# Side-chain edits at the interface of a minibinder and a DUF1320 family protein

## The starting complex

The target was a DUF1320 family protein from an Ignavibacteriota bacterium, possibly a single domain of it, and the binder was a 63-residue minibinder. All structures and effects described here were computed, and none was measured.

Target sequence: MSSSIDYNYIIQRIPEETISALMTDSVFSDIDEEVIQEFISDADAIVDNAMSLRYIYPYEFTDEILGEKAFKMLRRWKFALVRQMMYARKYDDEEMKEINRQHKDVMTKLERLQKGEIEVAGLAMKHYSPKNLIFSKKNEQVFTNDRLTAYDNRTA

Starting design: PKMTKEEFRARLRALAEEAGPRFQPIAENLQEILDYEDDDDDDDDVDYDELYRILRSIAAQLQ

The predicted pose of the binder on its target:
């Protein structure tokens, strides 16, 4: 199961007439699928780089059901970004207000994730697990203090 | 009978009210995911009883 979208995901959700209007330069040109693929790669980078601040990347599932829901959410976020990039080829901000609003909503959610205000269950995080917190109450303070006071920079 | 999506949503809200502050970011995000799912198919096969048990365990560990 992938956290990314592909061309088929897009053509299932945007009418073909609209894709043609956005992604061809003339009535005789084919749809520029390479540009769409570049938009997909950009959306992957935006979302996955933001996620990688607090989540292990490549992603690791901690639960299959929650992980699959998390990937579905990530694909929806990436789609909103790609759609905005596609519409921006032909429309100005006044003509695409709702699409820009949805793009901004995704960027806001990514910021909240980076701040820890929302959290994605089902994907492994970098900074802690409940097991580590429970296990480390007695011992982690001691080990942390030992590491801070014992500098091994002398390189034996 | 198996827990429905709507029953799960209600139980998730109740769990969030009982759980400590460290569960709240998880609960909030998951409630948003459930709101999106009407655009796509196929969460009908989800075992919400199992999902709820997992979330209760997470909330308990985060207390």
């Amino acid at each position: 199961m992938s956290s990314s979208i592909d061309y088929n995901y897009i053509i299932q959700r945007i009418p073909e007439e609209t894709i043609s209007a956005l992604m061809t330069d003339s009535v005789f040109s084919d749809i520029d699928e390479e540009v769409i693929q570049e938009f997909i790669s950009d959306a992957d980078a935006i979302v996955d780089n933001a996620m990688s601040l607090r989540y292990i990347y490549p992603y690791e599932f901690t639960d299959e059901i929650l992980g699959e829901k998390a990937f579905k959410m990530l694909r929806r976020w990436k789609f909103a970004l790609v759609r905005q990039m596609m519409y921006a080829r032909k429309y100005d901000d006044e003509e695409m207000k709702e699409i820009n609003r949805q793009h901004k909503d995704v960027m806001t959610k990514l910021e909240r994730l980076q701040k820890g205000e929302i959290e994605v269950a089902g994907l492994a995080m970098k900074h802690y697990s409940p097991k580590n917190l429970i296990f480390s109450k007695k011992n982690e303070q001691v080990f942390t203090n030992d590491r801070l006071t014992a500098y091994d920079n002398r390189t034996a | 009978p198996k827990m429905t999506k709507e029953e799960f949503r209600a139980r998730l809200r109740a769990l969030a009210e009982e759980a400590g502050p460290r569960f709240q970011p998880i609960a909030e995000n998951l409630q948003e995911i459930l709101d999106y799912e009407d655009d796509d198919d196929d969460d009908d096969d989800v075992d919400y009883d199992e999902l709820y048990r997992i979330l209760r365990s997470i909330a308990a560990q985060l207390q």

Binder helix 2 lay across the target's helices and an adjoining loop. Its Pro25 formed a backbone hydrogen bond with target Glu119, and Tyr36 hydrogen-bonded to target Trp77 and Lys109. Binder Glu28, Glu32, Glu37 and Asp39 paired with target Arg112, Lys109, Lys69 and Arg76, respectively, while helix 3 rested against target Ile65 and Leu66.

Each step edited the parent sequence, meaning the best design up to that point, and was compared with it.

## Helix 2 and its helix 3 neighbors

In step 1, p.Asn29Leu/p.Ser57Arg was predicted to be favorable for binding. Asn29 in helix 2 had touched target Glu119, whereas leucine packed against target Met73, Trp77, Lys109, Ile118 and Val120. This largely nonpolar pocket probably suited leucine better than an amide. Position 57 in helix 3 made no lasting contact either way, although its contribution was not isolated. Both edits entered the parent sequence.

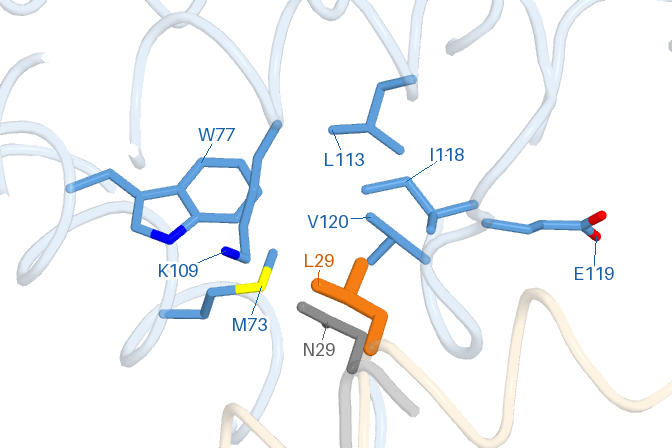
The p.Asn29Leu edit near target Met73, Trp77, Ile118 and Val120, with the old side chain gray, the new one orange and target residues blue. Dashes in these pictures mark polar contacts in a single prediction; the discussion ignores those that don't recur across predictions.

Once p.Glu37Gln/p.Leu55Trp was introduced in step 2, the design became a much weaker predicted binder. Glu37 in helix 2 had formed a salt bridge with target Lys69, and Leu55 in helix 3 had packed against target Leu66. The variant could not be placed reliably; lost charge or added bulk may have been responsible.

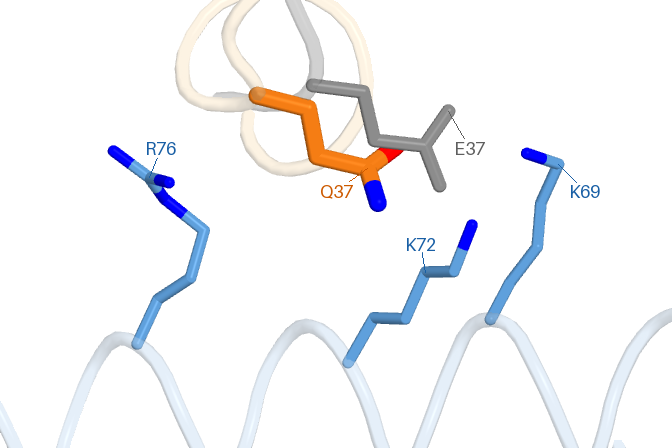
The p.Glu37Gln edit, overlaid on the parent pose, near target Lys69, Lys72 and Arg76.

In step 3, the model suggested that p.Glu37His/p.Tyr48Lys left affinity far lower than before, with no dependable pose. Histidine removed the charge facing target Lys69, and lysine replaced a helix 3 tyrosine that had grazed the same residue, possibly adding repulsion.

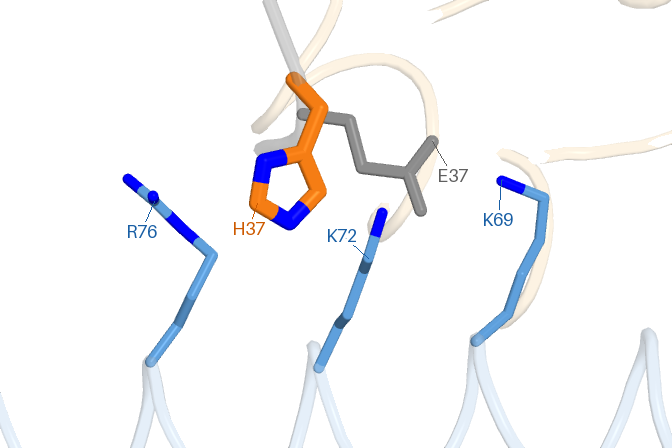
The p.Glu37His edit, overlaid on the parent pose, near target Lys69, Lys72 and Arg76.

Once p.Pro21Lys/p.Pro25Leu was made in step 4, the modelled interaction was severely undermined and the pose became uncertain. Pro21 had no stable target contact, but Pro25 had sat against target Ile118 and bonded to the Glu119 backbone. Either proline may have helped to shape this end of helix 2.

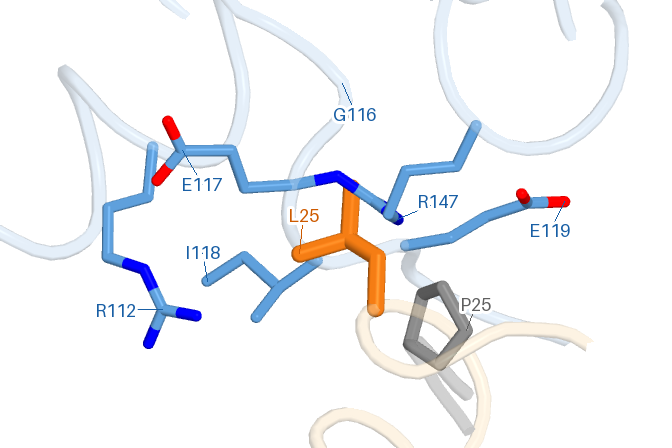
The p.Pro25Leu edit, overlaid on the parent pose, beside the target loop from Gly116 to Glu119.

## Helix 3, the connecting loop and the flanks of helix 2

In step 5, the binder with p.Tyr48Phe/p.Glu50Lys roughly matched the parent sequence in predicted affinity and was not kept. Phe48 lost the tyrosine's faint contact with target Lys69. Lys50 packed against target Ile65 as glutamate had, suggesting that this helix 3 contact depended little on charge.

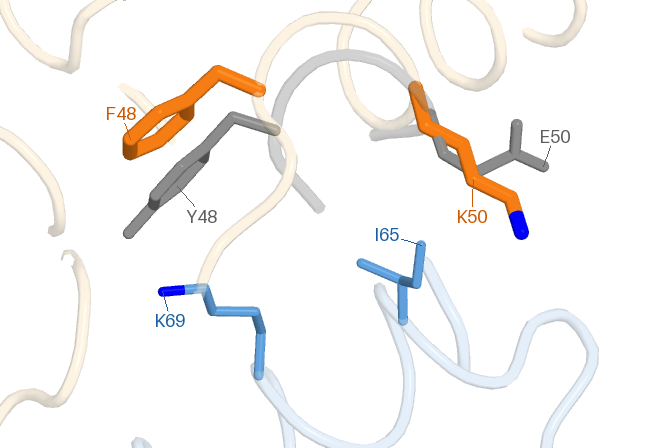
The p.Tyr48Phe/p.Glu50Lys edits near target Ile65 and Lys69.

With p.Pro21Leu/p.Asp39Trp in the binder in step 6, predicted affinity fell sharply, and no trustworthy pose emerged. Tryptophan could not reproduce the salt bridge from Asp39, in helix 2, to target Arg76. However, the noncontacting Pro21 was again replaced, so the cause remained ambiguous.

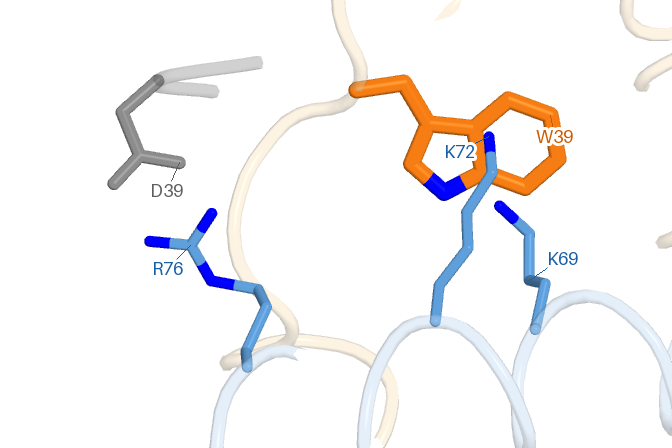
The p.Asp39Trp edit, overlaid on the parent pose, near target Lys69, Lys72 and Arg76.

In step 7, p.Arg22Trp/p.Ile58Tyr was computed to be unfavorable for binding. Trp22 in helix 2 reached target Pro130, where arginine had made no persistent contact. In helix 3, Ile58 had only brushed target Leu66, while Tyr58 packed against it and hydrogen-bonded to target Thr62. The pose shifted and binder Asp39 lost its bridge to target Arg76, so the new contacts apparently came at a cost.

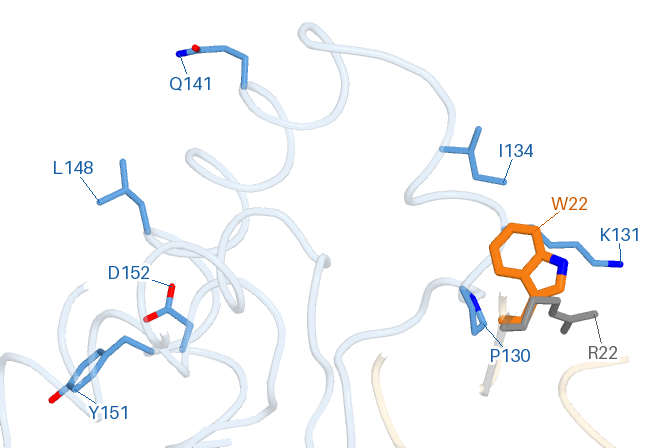
The p.Arg22Trp edit near target Pro130, Lys131 and Ile134.

Once p.Leu29Ile/p.Glu37Lys was introduced in step 8, the design became a far weaker binder in the model, without a reliable pose. Isoleucine's branch near the backbone may have fitted poorly between target Met73 and Ile118, and Lys37 put a positive charge where glutamate had paired with target Lys69.

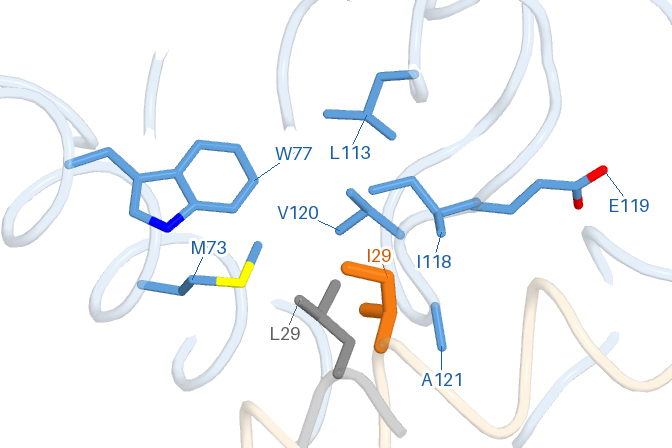
The p.Leu29Ile edit near target Met73, Trp77, Ile118 and Val120.

In step 9, the model suggested that p.Leu30Trp/p.Leu51Gln left affinity much lower than before, and the binder's placement was unresolved. Leu30 in helix 2 had lightly touched target Leu66 and Lys69, and tryptophan may have crowded that space. Gln51 made polar a helix 3 side chain that had covered target Ile65, Leu66 and Lys69.

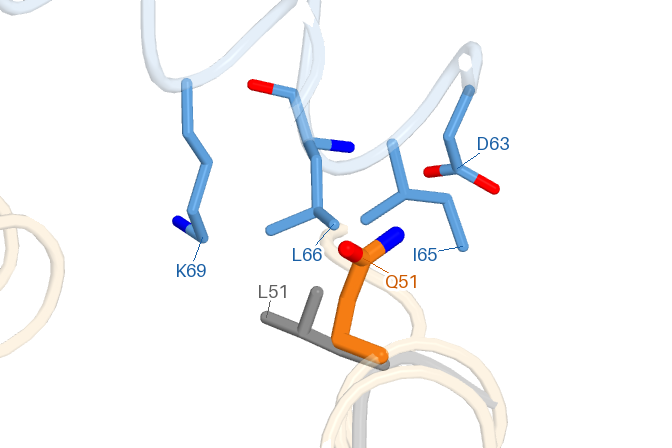
The p.Leu51Gln edit, overlaid on the parent pose, near target Ile65, Leu66 and Lys69.

Once p.Asp43Phe/p.Asp47Val was made in step 10, the predicted interaction was preserved at about the parent's level, and the edits were not retained. Loop position 43 stayed clear of the target. Val47 skimmed target Ile65, as aspartate had, and also Lys69, so the added nonpolar surface seemed to find little to cover.

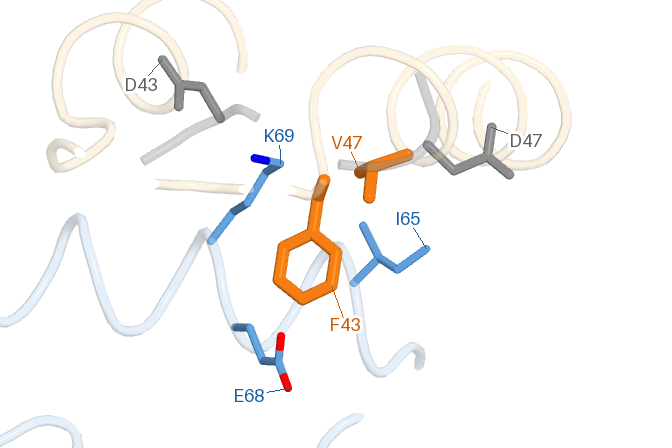
The p.Asp43Phe/p.Asp47Val edits near target Ile65, Glu68 and Lys69, with the parent overlaid on the new pose.

## The faces of helices 2 and 3

In step 11, the binder with p.Leu30Met/p.Asp35Thr was predicted to outbind the parent sequence by a wide margin. Met30 made only slight contact with target Leu66, and position 35, also in helix 2, made no lasting contact before or after. Binder Ile54 replaced Leu51 against target Ile65. Flexible methionine may have let the helices settle differently, but the contacts did not explain so large a gain. Both edits joined the parent sequence.

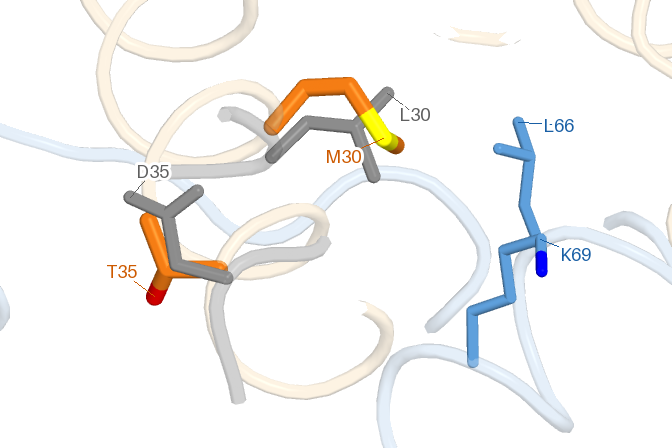
The p.Leu30Met/p.Asp35Thr edits, shown with target Leu66 and Lys69.

With p.Glu37Ile/p.Ile58Arg in the binder in step 12, computed affinity fell steeply. Ile37 packed against target Lys69 in place of the salt bridge. Ile58 had lain at the edge of target Leu66 and Ala121, whereas Arg58 only grazed target Glu119. Binder Leu29 and Glu32 gained contacts with target Trp77, but Leu51 lost target Lys69.

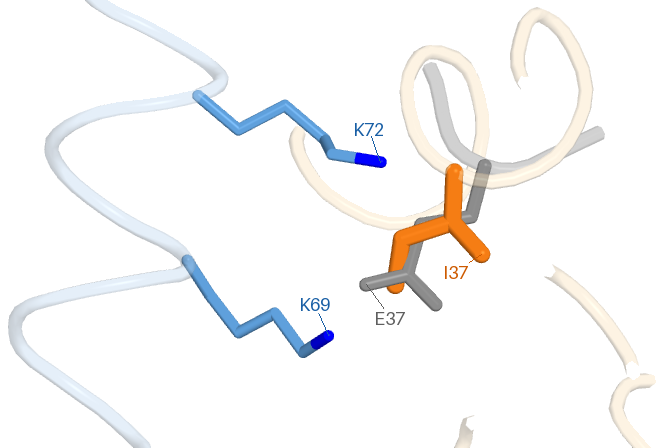
The p.Glu37Ile edit near target Lys69 and Lys72.

In step 13, p.Ile26Leu/p.Asp40Leu was unfavorable for predicted binding. Leu26 in helix 2 kept its contact with target Glu119 and added Ala121. Loop residue 40 exchanged a salt bridge with target Lys72 for packing against target Gln12 and Arg13, plausibly a poor trade beside a basic patch.

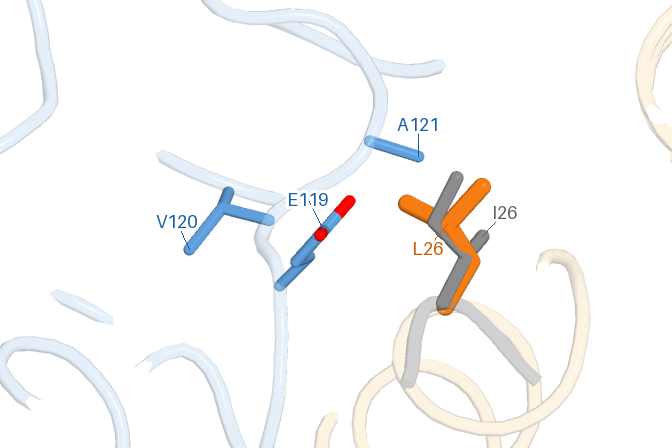
The p.Ile26Leu edit near target Glu119, Val120 and Ala121.

Once p.Glu37Ile/p.Ile54Ala was introduced in step 14, the design was predicted to be neither tighter nor weaker, and the parent sequence stood. Ile37 again packed against target Lys69. Ala54 in helix 3 kept target Leu66 but lost Asp63 and Ile65, the latter now covered by binder Leu51. The Glu37 salt bridge thus appeared dispensable here, pointing to Arg58 as the likelier problem in step 12, unless Ala54 compensated.

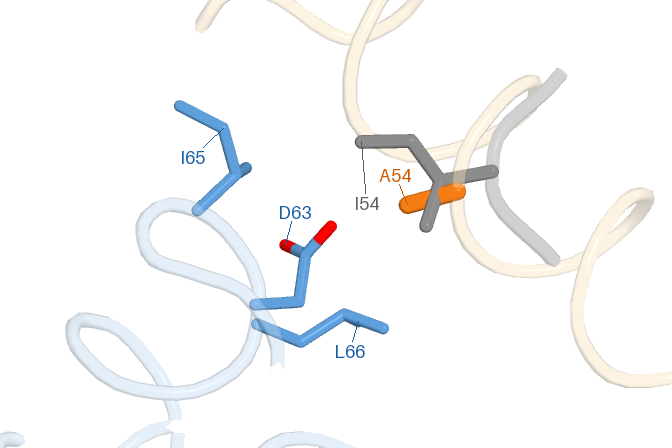
The p.Ile54Ala edit near target Asp63, Ile65 and Leu66.

In step 15, the model suggested that p.Pro25Asp/p.Tyr36Leu left affinity lower than before. Asp25 retained target Ile118 but lost the acidic Glu117 and Glu119, including the backbone hydrogen bond. Leu36 still touched target Arg76 but lost Met73 and, lacking a hydroxyl, the bond to Trp77. Either loss could have mattered.

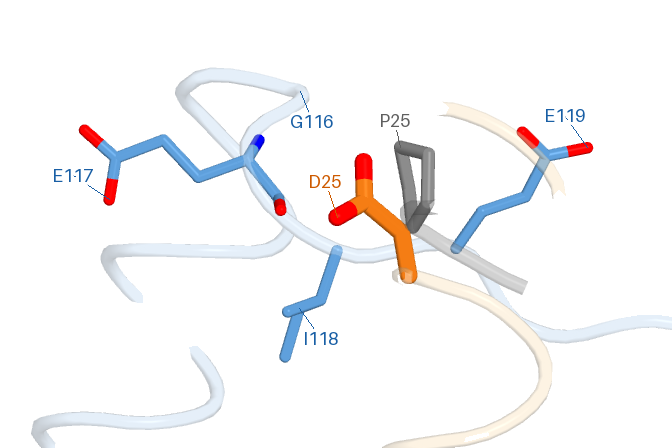
The p.Pro25Asp edit beside target Gly116, Glu117, Ile118 and Glu119.

Once p.Leu51Trp/p.Leu55Ile was made in step 16, the modelled interaction was essentially preserved, and the pair was not adopted. Trp51 kept target Lys69 but lost Leu66, which Ile55 touched more lightly than leucine had. New contacts from binder Glu32 to target Trp77 and from binder Ile33 to target Lys69 may have offset this.

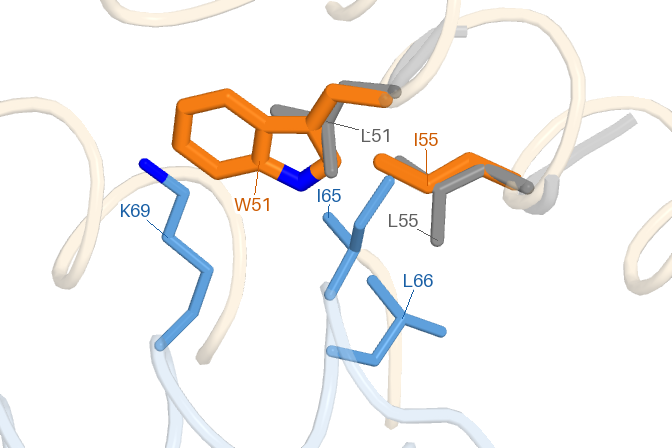
The p.Leu51Trp/p.Leu55Ile edits near target Ile65, Leu66 and Lys69.

In step 17, the binder with p.Ile26Ala/p.Glu37Val greatly underperformed the parent sequence in the prediction and had no well-defined pose. Alanine removed most of the side chain that had met target Glu119, and valine removed the bridge to target Lys69. Since the similar Ile37 had been tolerated once, Ala26 was the stronger suspect.

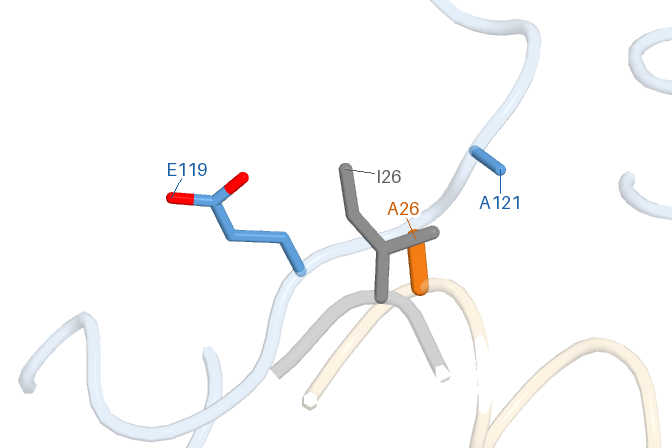
The p.Ile26Ala edit near target Glu119 and Ala121.

With p.Leu29Glu/p.Leu55Asp in the binder in step 18, predicted affinity dropped heavily, and no credible pose remained. Both edits put carboxylates where leucines had met nonpolar surface: target Met73, Ile118 and Val120 for position 29, and target Leu66 for position 55. Burying such charges was probably costly.

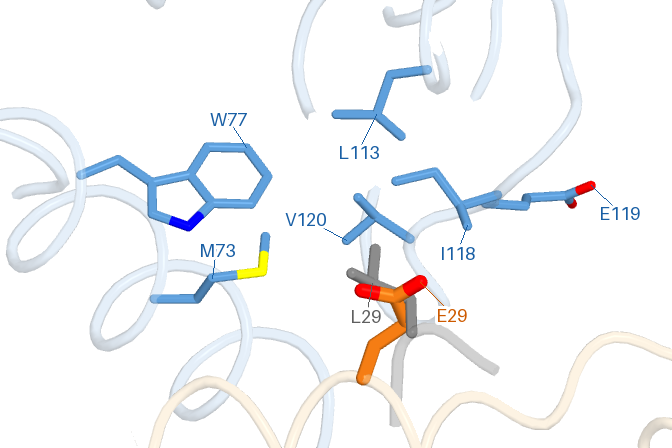
The p.Leu29Glu edit, overlaid on the parent pose, near target Met73, Trp77, Ile118 and Val120.

In step 19, p.Pro25Asn/p.Leu51Phe was predicted to be strongly unfavorable for binding. Asn25 kept the backbone bond to target Glu119 and added a hydrogen bond to the target Gly116 backbone, while Phe51 covered target Leu66 and Lys69 as leucine had. These contacts did not account for the decline, though losing proline's rigidity may have contributed.

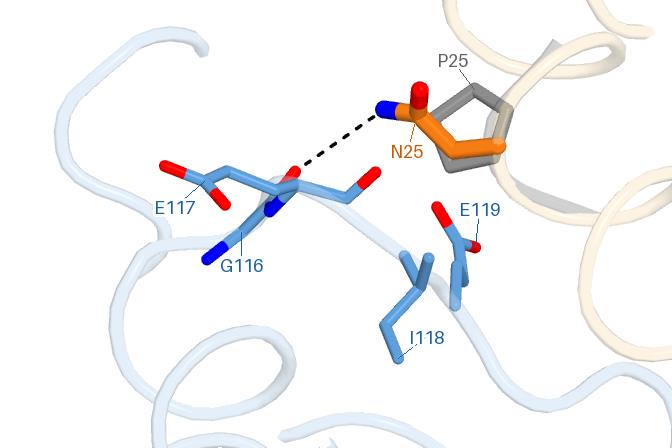
The p.Pro25Asn edit beside target Gly116, Glu117, Ile118 and Glu119.

## The complete interface

The best design came from step 11 and carried p.Asn29Leu/p.Leu30Met/p.Asp35Thr/p.Ser57Arg. It was predicted to bind far better than the starting design, with a confidently modelled interface.

Final design: PKMTKEEFRARLRALAEEAGPRFQPIAELMQEILTYEDDDDDDDDVDYDELYRILRRIAAQLQ

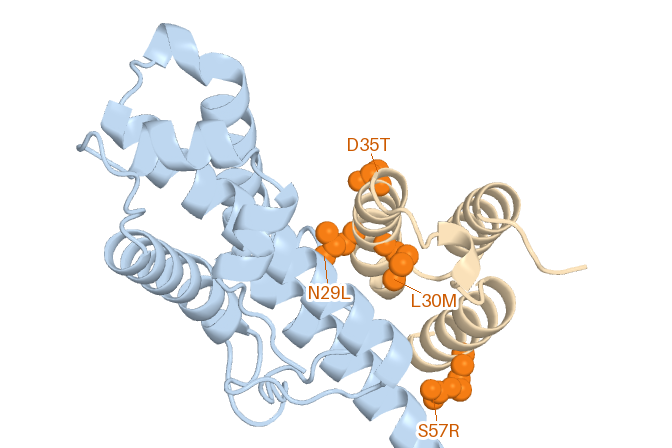
The final complex, with the target pale blue, the binder pale orange and side chains that differ from the start as orange spheres.

Because edits came in pairs, preferences at single positions remained inferences. The predictions favored a nonpolar center on binder helix 2: leucine at 29 against target Met73, Ile118 and Val120, with Ile33 and Tyr36 alongside and the tyrosine bonded to target Trp77. They also favored Pro25 and Ile26 against the target loop, and Met30 together with Thr35.

Around this center, acidic binder residues 28, 32, 37, 39 and 40 met target Arg112, Lys109, Lys69, Arg76 and Lys72, respectively, although isoleucine could replace Glu37 in one setting. On helix 3, nonpolar residues at 51, 54 and 55 covered the region around target Leu66, with some latitude in size.

The predictions disfavored variants that replaced Pro21 or Pro25, shortened Ile26, removed the Tyr36 ring or the charges at 39 and 40, placed polar groups at 29, 51 or 55, or added large side chains at 30, 55 or 58.